Student: What surface does this minibinder cover on its target, a DUF4007 domain-containing protein?

The target sequence is: MIAFREIDDADPALAFSPLVRGMEKTFAWIGENGGIPLTPSKAFKRLFVHWAAAAFDWPGHTEADLFAVNKVLNEPDFAPLMVLHDLMIAMKLGRHYKGEFRLTKTGQALVDHPGRIFGMVVPFFLFRINHASMSRFDDAPILGNWDLFLNVLNVETEDGATGAYLRRALFGEPETGPLPRYDEVMGQLYIQVLRPLCWAGILQQERGNPRYRFEDAVFMKTPLWRAALRLDTDRLVRGATRH

The starting binder is: MNELIKAYDIAQIMLSILWEMIESGSDDDDSSGFTLEQIKEIVRGVQRFNNEVDRQIFKRARR

Here is the predicted structure of the unmutated complex.
């Protein structure tokens, strides 16, 4: 069972969410400038992309990270921004109008309300977006899978856990074969479960910027975990640590 | 979809290796393969591929 708690706009735990911060910064830009200029291909123009690279301070996609290999950034060089752009359109918080990205009335209602942003956007991002598909099949089992993922992670990340450990805890040992091969399930776990939780701010990677080495990265719960989630395994974590 | 995730994961391994070469700062390295700028160019290309995979995963996951 997954239940999201309401989070007050003033709750300091919200500072742990890259998604909320990115949306707030985007709303601030639009408030100051009216809209975000678009390229002919409907990407955000470079002026905004460069500003966002600094303003979002997104873990693993900081200004320093992005400019370490890029002299100039376009939107496709900044994956969280691409996803945020598509997410706002999918949720009808913004729309393209006459060469600009502008807020809808629904989007405008979220300005300066980071708790409401979290409560609306994060459940959609996690549960309406099928990050966790391990098969070619569709949708309803994915929501059930989130129950499993969050309840296992609630226990297993209490003291921090590596990606490799979590892979074993959730899926068992990697298969071995006659040829050397990479672990597909580890990659799927990262891109479809662990990273979405980190982008929501419910988890964080303790190694800062592990540069694509998430097997050895340590994942830990943030203050948003307890502020945002009510899980069946909560009794196993709180009671056990007191003794 | 699984094929795109496989390609993404392989590219992540490549990026990890290439980043180690960049962080070593071996612009003057006599490894005789690539200059630091050439390595950065390869990283940019692989990153752009992975970012497009991210977008495709997101778009398909909406269904």
């Amino acid at each position: 069972m997954i239940a999201f708690r309401e989070i007050d706009d003033a709750d300091p735990a919200l500072a742990f969410s890259p998604l909320v911060r990115g949306m707030e910064k985007t709303f601030a830009w639009i408030g100051e400038n009216g809209g975000i200029p678009l390229t002919p291909s409907k990407a955000f123009k470079r002026l905004f992309v460069h500003w966002a690279a600094a303003a979002f301070d997104w873990p693993g996609h900081t200004e320093a990270d992005l400019f370490a290999v890029n002299k100039v950034l376009n939107e496709p060089d900044f994956a969280p921004l691409m996803v945020l752009h598509d997410l706002m359109i999918a949720m009808k918080l913004g729309r393209h109008y006459k060469g600009e990205f502008r807020l809808t009335k629904t989007g405008q209602a979220l300005v300066d309300h980071p708790g409401r942003i979290f409560g609306m956007v994060v459940p959609f991002f996690l549960f309406r977006i099928n990050h966790a598909s391990m098969s070619r099949f569709d949708d309803a089992p994915i929501l059930g899978n989130w129950d499993l993922f969050l309840n296992v992670l609630n226990v297993e990340t209490e003291d921090g856990a590596t990606g490799a450990y979590l892979r074993r805890a959730l899926f068992g040992e990697p298969e071995t074969g006659p040829l050397p091969r990479y672990d597909e399930v580890m990659g799927q776990l990262y891109i479809q479960v662990l990273r979405p939780l980190c982008w929501a701010g419910i988890l964080q990677q303790e190694r800062g910027n592990p540069r694509y080495r998430f097997e050895d990265a340590v994942f830990m719960k943030t203050p948003l975990w307890r502020a945002a989630l009510r899980l069946d395994t909560d009794r196993l974590v709180r009671g056990a640590t007191r003794h | 979809m699984n094929e795109l995730i496989k390609a993404y994961d392989i590219a992540q391994i490549m990026l990890s290796i290439l980043w180690e070469m960049i962080e070593s700062g071996s612009d003057d390295d006599d490894s005789s393969g690539f200059t630091l700028e050439q390595i950065k160019e390869i990283v940019r290309g692989v990153q752009r591929f992975n970012n497009e995979v991210d977008r495709q995963i997101f778009k398909r996951a909406r269904r």

Tutor: It is a patch of helices and loops where hydrophobic side chains lie among acidic and basic ones. All the structures and binding effects we discuss, however believable, are computed rather than measured. Each trial mutates the best binder so far, which we call the reference.

Student: What comes of Ser16→Asp in helix 1, with Asn51→Ile and Arg62→Met in helix 2?

Tutor: The variant is inferior by the score. Neither it nor the starting binder can be placed reliably on the target, so contacts offer no explanation.

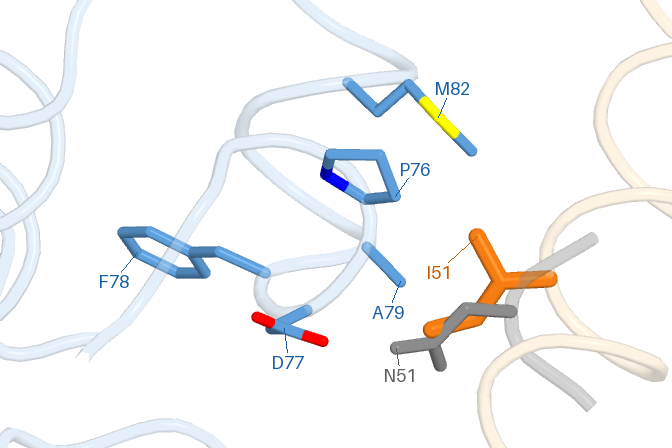
Asn51→Ile, with the old side chain gray, the new one orange, and target Pro76, Asp77, Phe78, Ala79 and Met82 blue. Dashes in these pictures mark polar contacts in a single prediction; some don't hold up in repeat predictions, and the text doesn't count them.

Student: And Gln12→Ile in helix 1, with Ile57→Arg and Arg62→Asp in helix 2?

Tutor: They are predicted to impair binding. The binder's position remains uncertain, and the start stays the reference.

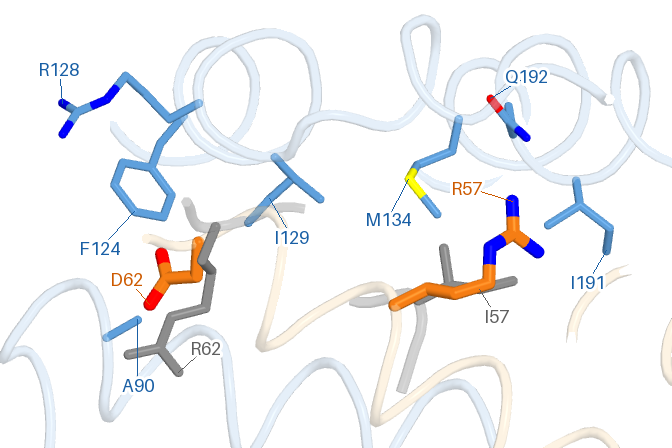
Ile57→Arg and Arg62→Asp, with target Ala90, Phe124, Ile129 and Ile191.

Student: What about Ile13→Val, Trp19→Gln and Glu20→His, all in helix 1?

Tutor: Predicted affinity falls, again without a trustworthy arrangement to interpret. These mutations are dropped.

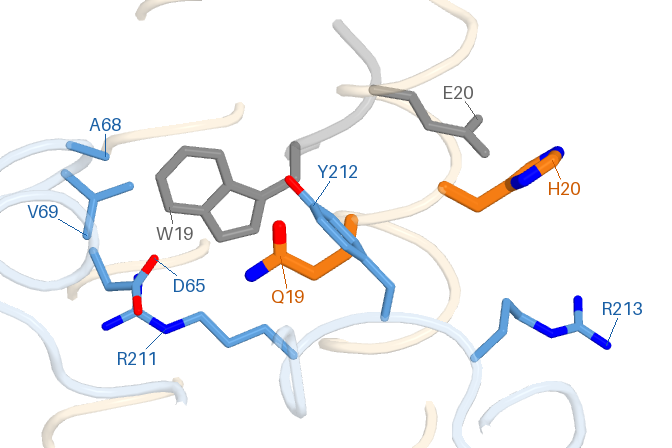
Trp19→Gln and Glu20→His, with target Ala68, Val69, Arg211 and Tyr212.

Student: Suppose Ile10→Gln in helix 1 accompanies Arg48→Glu in helix 2.

Tutor: The pair is predicted to be deleterious and is set aside. How the binder sits is still unresolved, so the cause is too.

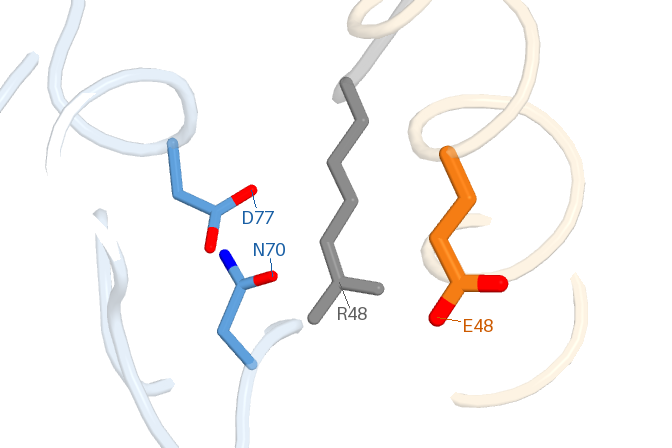
Arg48→Glu, with target Asn70 and Asp77.

Student: How do Asn2→Arg and Tyr8→Phe fare in helix 1?

Tutor: They are predicted to improve binding, giving a new reference. The binder now has a well-defined position: Arg2 forms a salt bridge with target Glu184, and Phe8 rests against target Tyr190 and Ile191. Both the charge pairing and the less polar ring plausibly help, but their effects aren't separated.

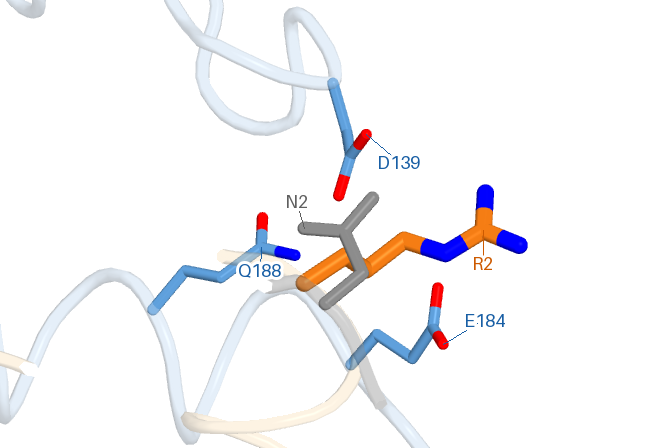
Asn2→Arg, with target Asp139, Glu184 and Gln188.

Student: What follows from Ile5→Gln in helix 1, plus Asp54→Ile and Phe58→Trp in helix 2?

Tutor: Predicted affinity falls sharply, so the reference stands. There, Ile5 lies against the target helix around Ile191, Asp54 pairs with target Arg195, and Phe58 nestles among target Val83, Asp86, Leu87 and Ile129. The variant has no dependable placement. Added polarity, a lost charge or an oversized ring could each be responsible.

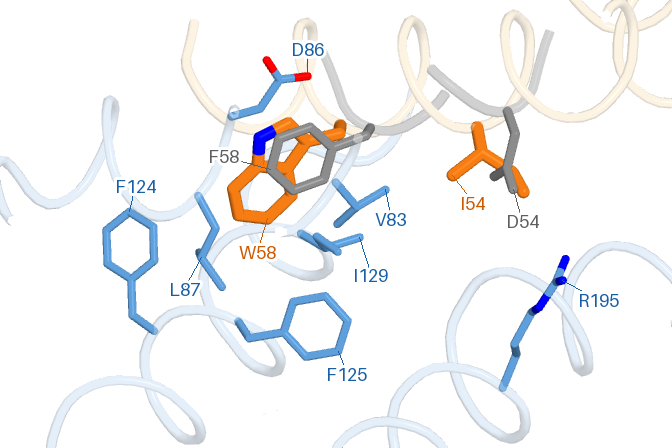
Phe58→Trp and Asp54→Ile, with target Val83, Leu87, Ile129 and Arg195.

Student: And Glu20→Gln in helix 1 with Val43→His in helix 2?

Tutor: The modelled interface improves, and both are kept. Position 20 makes no lasting contact either way, and His43 touches target Val69 as valine does. Elsewhere, binder Asn51 gains a hydrogen bond to the target's Asp77 backbone, while binder Lys40 leaves Val69. The benefit may be indirect.

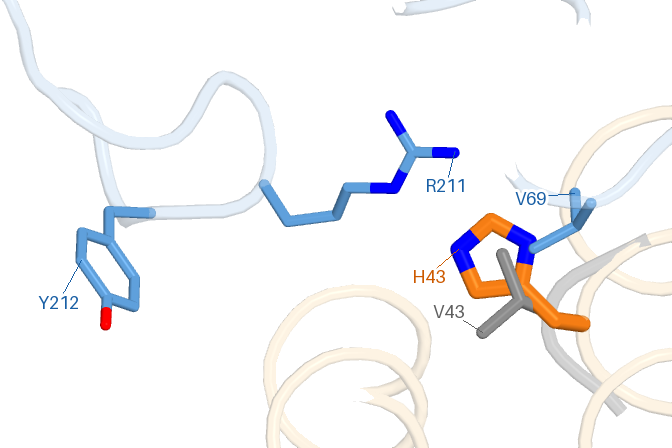
Val43→His, with target Val69, Arg211 and Tyr212.

Student: What of Ser16→Glu in helix 1, with Lys59→Arg and Arg60→Lys in helix 2?

Tutor: Predicted affinity rises, and all three join the reference. Glu16 retains serine's hydrogen bond to the target's Arg211 backbone, adds one to Tyr212's backbone, and lies along that loop. Arg59 forms a salt bridge with target Asp86, which lysine only grazes. Position 60 stays off the interface, so better reach at 16 and 59 is a reasonable explanation.

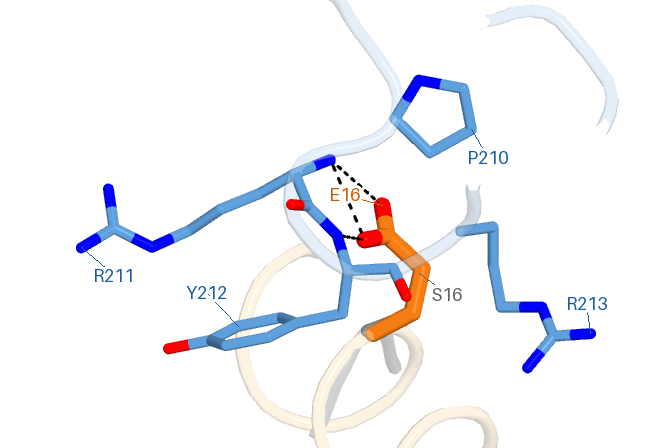
Ser16→Glu, with target Pro210, Arg211, Tyr212 and Arg213.

Student: At the binder's C-terminus, what do Arg62→Leu and Arg63→Gln do?

Tutor: They are predicted to be neutral and aren't adopted. Leu62 keeps target Ala90, trades Ile129 for Phe124, and hydrogen-bonds through its backbone to target Arg128, which position 63 still only brushes. Binder Asp9 loses its bonds to target Arg213, so gains and losses may cancel.

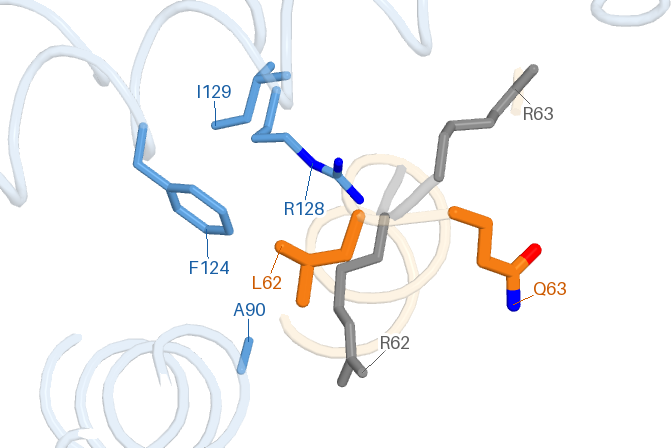
Arg62→Leu and Arg63→Gln, with target Ala90, Phe124, Arg128 and Ile129.

Student: What if Arg62→Leu comes with Ala7→Met and Asp9→Gln in helix 1?

Tutor: That combination is superior by the score and becomes the reference. Gln9 gives up aspartate's bonds to target Arg213 but keeps Tyr182, meets Phe214 and hydrogen-bonds to Asp183's backbone. Leu62 adds target Phe124 to Ala90 and Ile129, a fitting hydrophobic setting, while Met7 has no stable partner. Binder Glu16 also gains a salt bridge with target Arg181. No single mutation can take the credit.

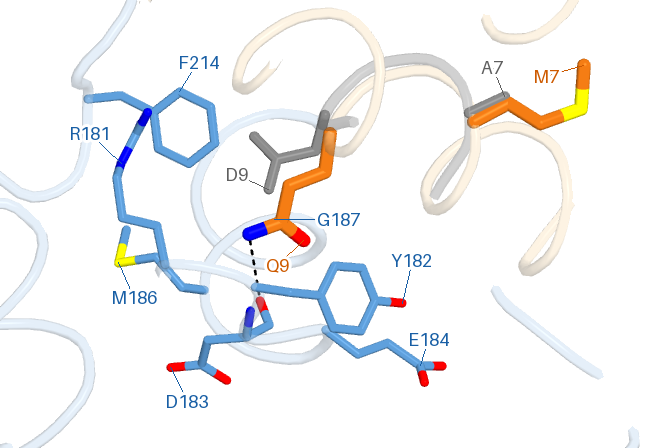
Asp9→Gln and Ala7→Met, with target Tyr182, Asp183 and Phe214.

Student: How about Ile42→Met and Phe49→Thr in helix 2, with Arg63→Gln in the tail?

Tutor: Predicted affinity is about level, so the reference is unchanged. None of these positions engages the target consistently, before or after. Binder Glu16 loses its salt bridges to target Arg181 and Arg213 at little apparent cost.

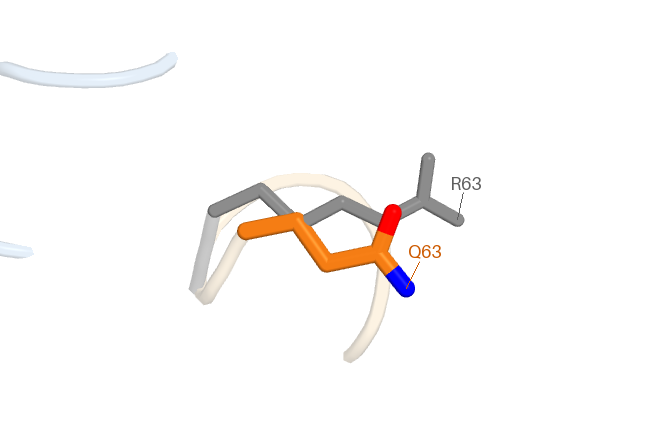
Arg63→Gln, with no target residue near enough to draw.

Student: And Ile10→Gln in helix 1, with His43→Ile and Gln47→Leu in helix 2?

Tutor: The modelled interface deteriorates badly, and the set is discarded. Position 10 loses its packing against target Tyr182. His43 and Gln47 both hydrogen-bond to target Tyr212, which their hydrocarbon replacements cannot do. The binder shifts, and its Arg2 parts from target Glu184, suggesting that some of the lost contacts help hold it in register.

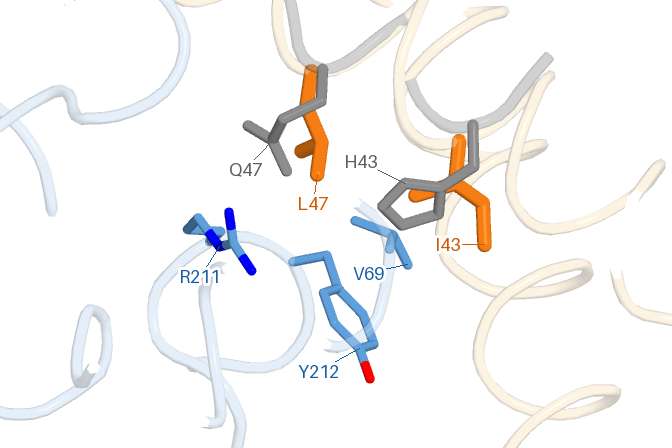
His43→Ile and Gln47→Leu, with target Val69, Arg211 and Tyr212.

Student: What happens with Phe8→Leu in helix 1 and Arg44→His in helix 2?

Tutor: They are predicted to be strongly deleterious, and neither is kept. Leu8 retains target Ile191 but loses Tyr190. His44 hydrogen-bonds to target Asn70 and Asp77, but lacks arginine's packing and its bond to Val69's backbone. Binder Gln47 and Asn51 lose hydrogen bonds too. The smaller side chains may fill these sites less well.

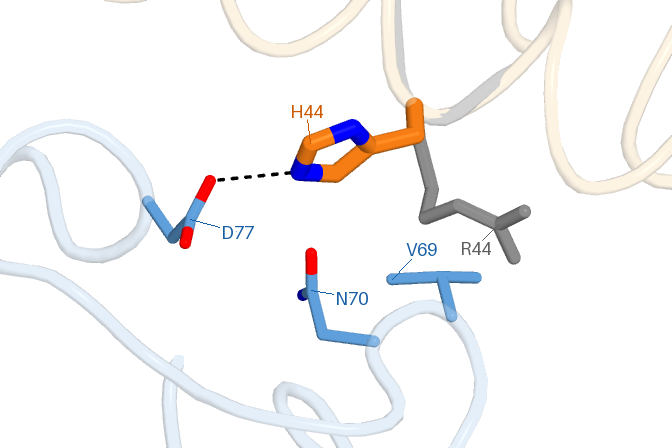
Arg44→His, with target Val69, Asn70 and Asp77.

Student: Consider Gln9→Trp and Glu16→Leu in helix 1, with Arg48→Val in helix 2.

Tutor: These are predicted to impair binding, so the reference holds. Trp9 and Leu16 preserve the packing, but lose the bond to target Asp183 and the salt bridges to target Arg181 and Arg213, respectively. Val48 forfeits a salt bridge with target Asp77 and scarcely reaches Pro76. Lost polar contacts are a likely cause, though which matters most is unclear.

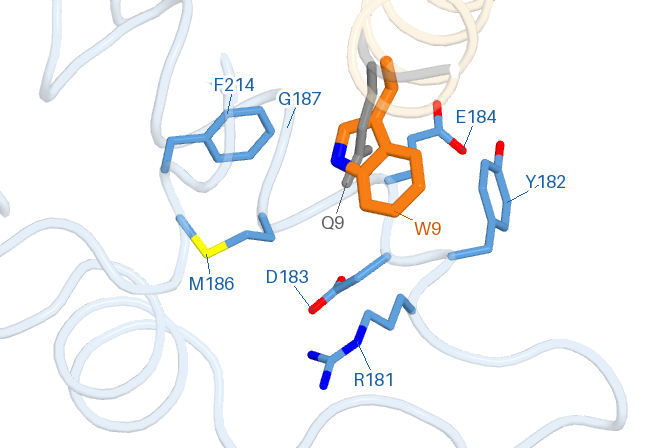
Gln9→Trp, with target Tyr182, Asp183 and Phe214.

Student: What about Met1→Ser at the N-terminus, with Ile13→Tyr and Glu16→Tyr in helix 1?

Tutor: The variant is roughly equal by the score and isn't taken forward. Ser1 lets go of target Met134, and Tyr13 keeps target Arg181 but not Tyr182. Tyr16 still lies against target Tyr212 and Arg213 without glutamate's salt bridges, another hint that those bridges are dispensable.

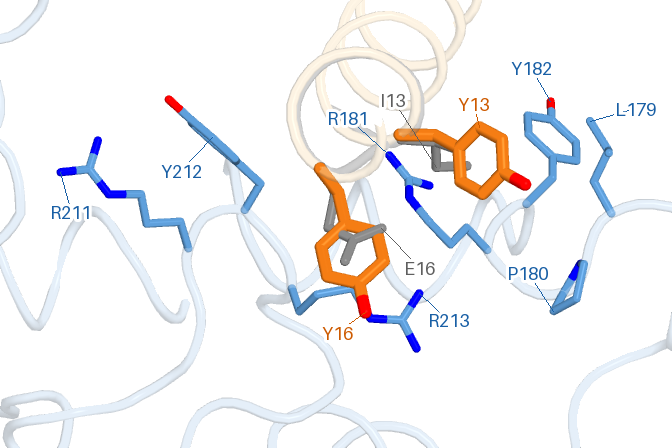
Glu16→Tyr and Ile13→Tyr, with target Arg181, Tyr182, Tyr212 and Arg213.

Student: Arg2→Asn, Phe8→Tyr and Gln9→Asp restore starting residues in helix 1. With what result?

Tutor: Predicted affinity falls, and the reference stays. Asn2 hydrogen-bonds to target Gln188 in place of the Glu184 salt bridge, Tyr8 loses target Tyr190, and Asp9 loses target Phe214 and Asp183. This supports the reference's three residues as a group.

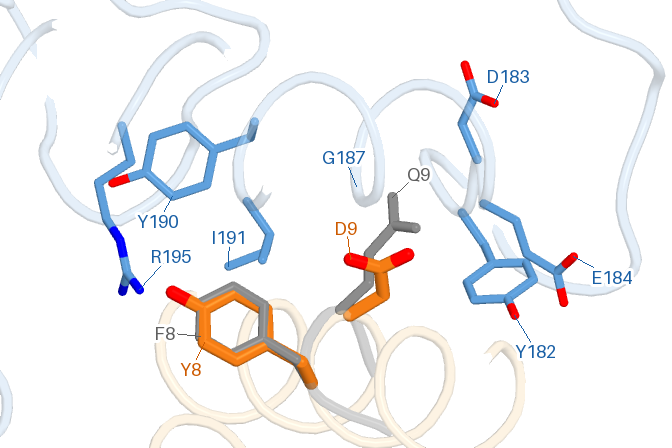
Gln9→Asp and Phe8→Tyr, with target Tyr182, Asp183, Tyr190 and Ile191.

Student: And Ser24→Ala in helix 1 with Glu52→Leu in helix 2?

Tutor: The pair is predicted to be neutral and is left out. Position 24 remains out of steady contact. Leu52 newly meets target Met82, but binder Leu62 slips off target Ile129, perhaps offsetting any gain.

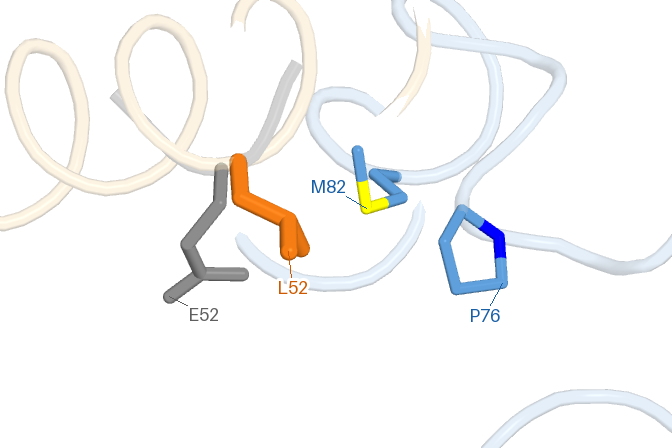
Glu52→Leu, with target Pro76 and Met82.

Student: How does a trial of Lys6→Ile and Leu15→Gln in helix 1, with Asn51→Tyr in helix 2, turn out?

Tutor: It is far inferior by the score. Ile6 still contacts target Tyr182 and adds Glu184, while Gln15 stays on target Tyr212. Tyr51 hydrogen-bonds to target His61 and packs more widely, but loses asparagine's bonds to the target backbone at Pro76 and Asp77. Binder Gln47 also loses its bond to Tyr212. The bulky ring may disturb a close polar fit, though the other mutations could contribute.

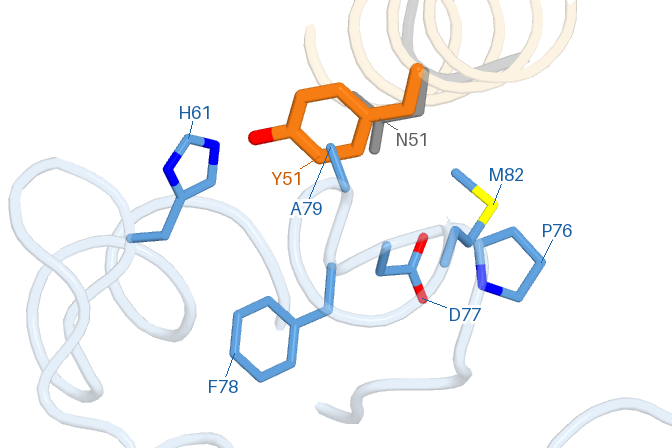
Asn51→Tyr, with target His61, Pro76, Asp77, Phe78, Ala79 and Met82.

Student: Which design is best overall?

Tutor: The standing reference, which is far superior to the start by the score and has a confidently predicted interface. It carries Asn2→Arg, Ala7→Met, Tyr8→Phe, Asp9→Gln, Ser16→Glu, Glu20→Gln, Val43→His, Lys59→Arg, Arg60→Lys and Arg62→Leu.

Its sequence is: MRELIKMFQIAQIMLEILWQMIESGSDDDDSSGFTLEQIKEIHRGVQRFNNEVDRQIFRKALR

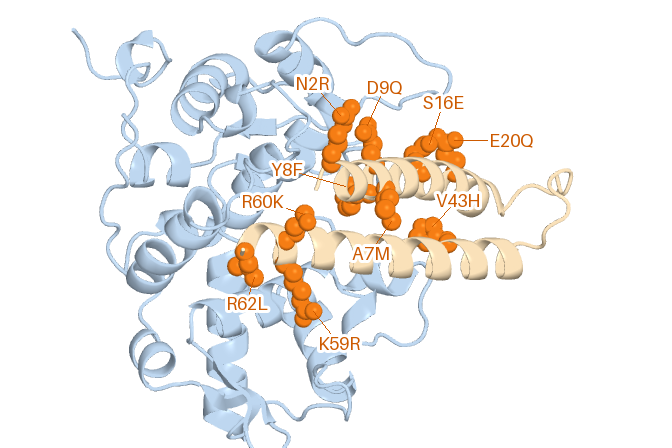
The whole final complex, with the target pale blue, the binder pale orange, and side chains that differ from the start as orange spheres.

Student: So what does this target want from a binder?

Tutor: The mutations come in groups, so individual preferences are inferences. In binder helix 1, the predictions favor arginine at 2 beside target Glu184, hydrophobic Ile5 and Phe8 around target Ile191, and Gln9 and Ile10 against the target's Tyr182 loop. Position 16 seems to suit a side chain that reaches target Tyr212 and Arg213, with charge optional.

In helix 2, they favor hydrogen bonding from His43 and Gln47 to target Tyr212, and from Arg44 and Asn51 to the target backbone. Binder Arg48, Asp54 and Arg59 complement the charges of target Asp77, Arg195 and Asp86, while Phe58 and Leu62 cover the hydrophobic patch around target Ile129.

They disfavor combinations that replace the hydrogen-bonding residues with hydrophobic ones, make positions 5 or 10 polar, shrink 8 and 44, or enlarge 51 or 58.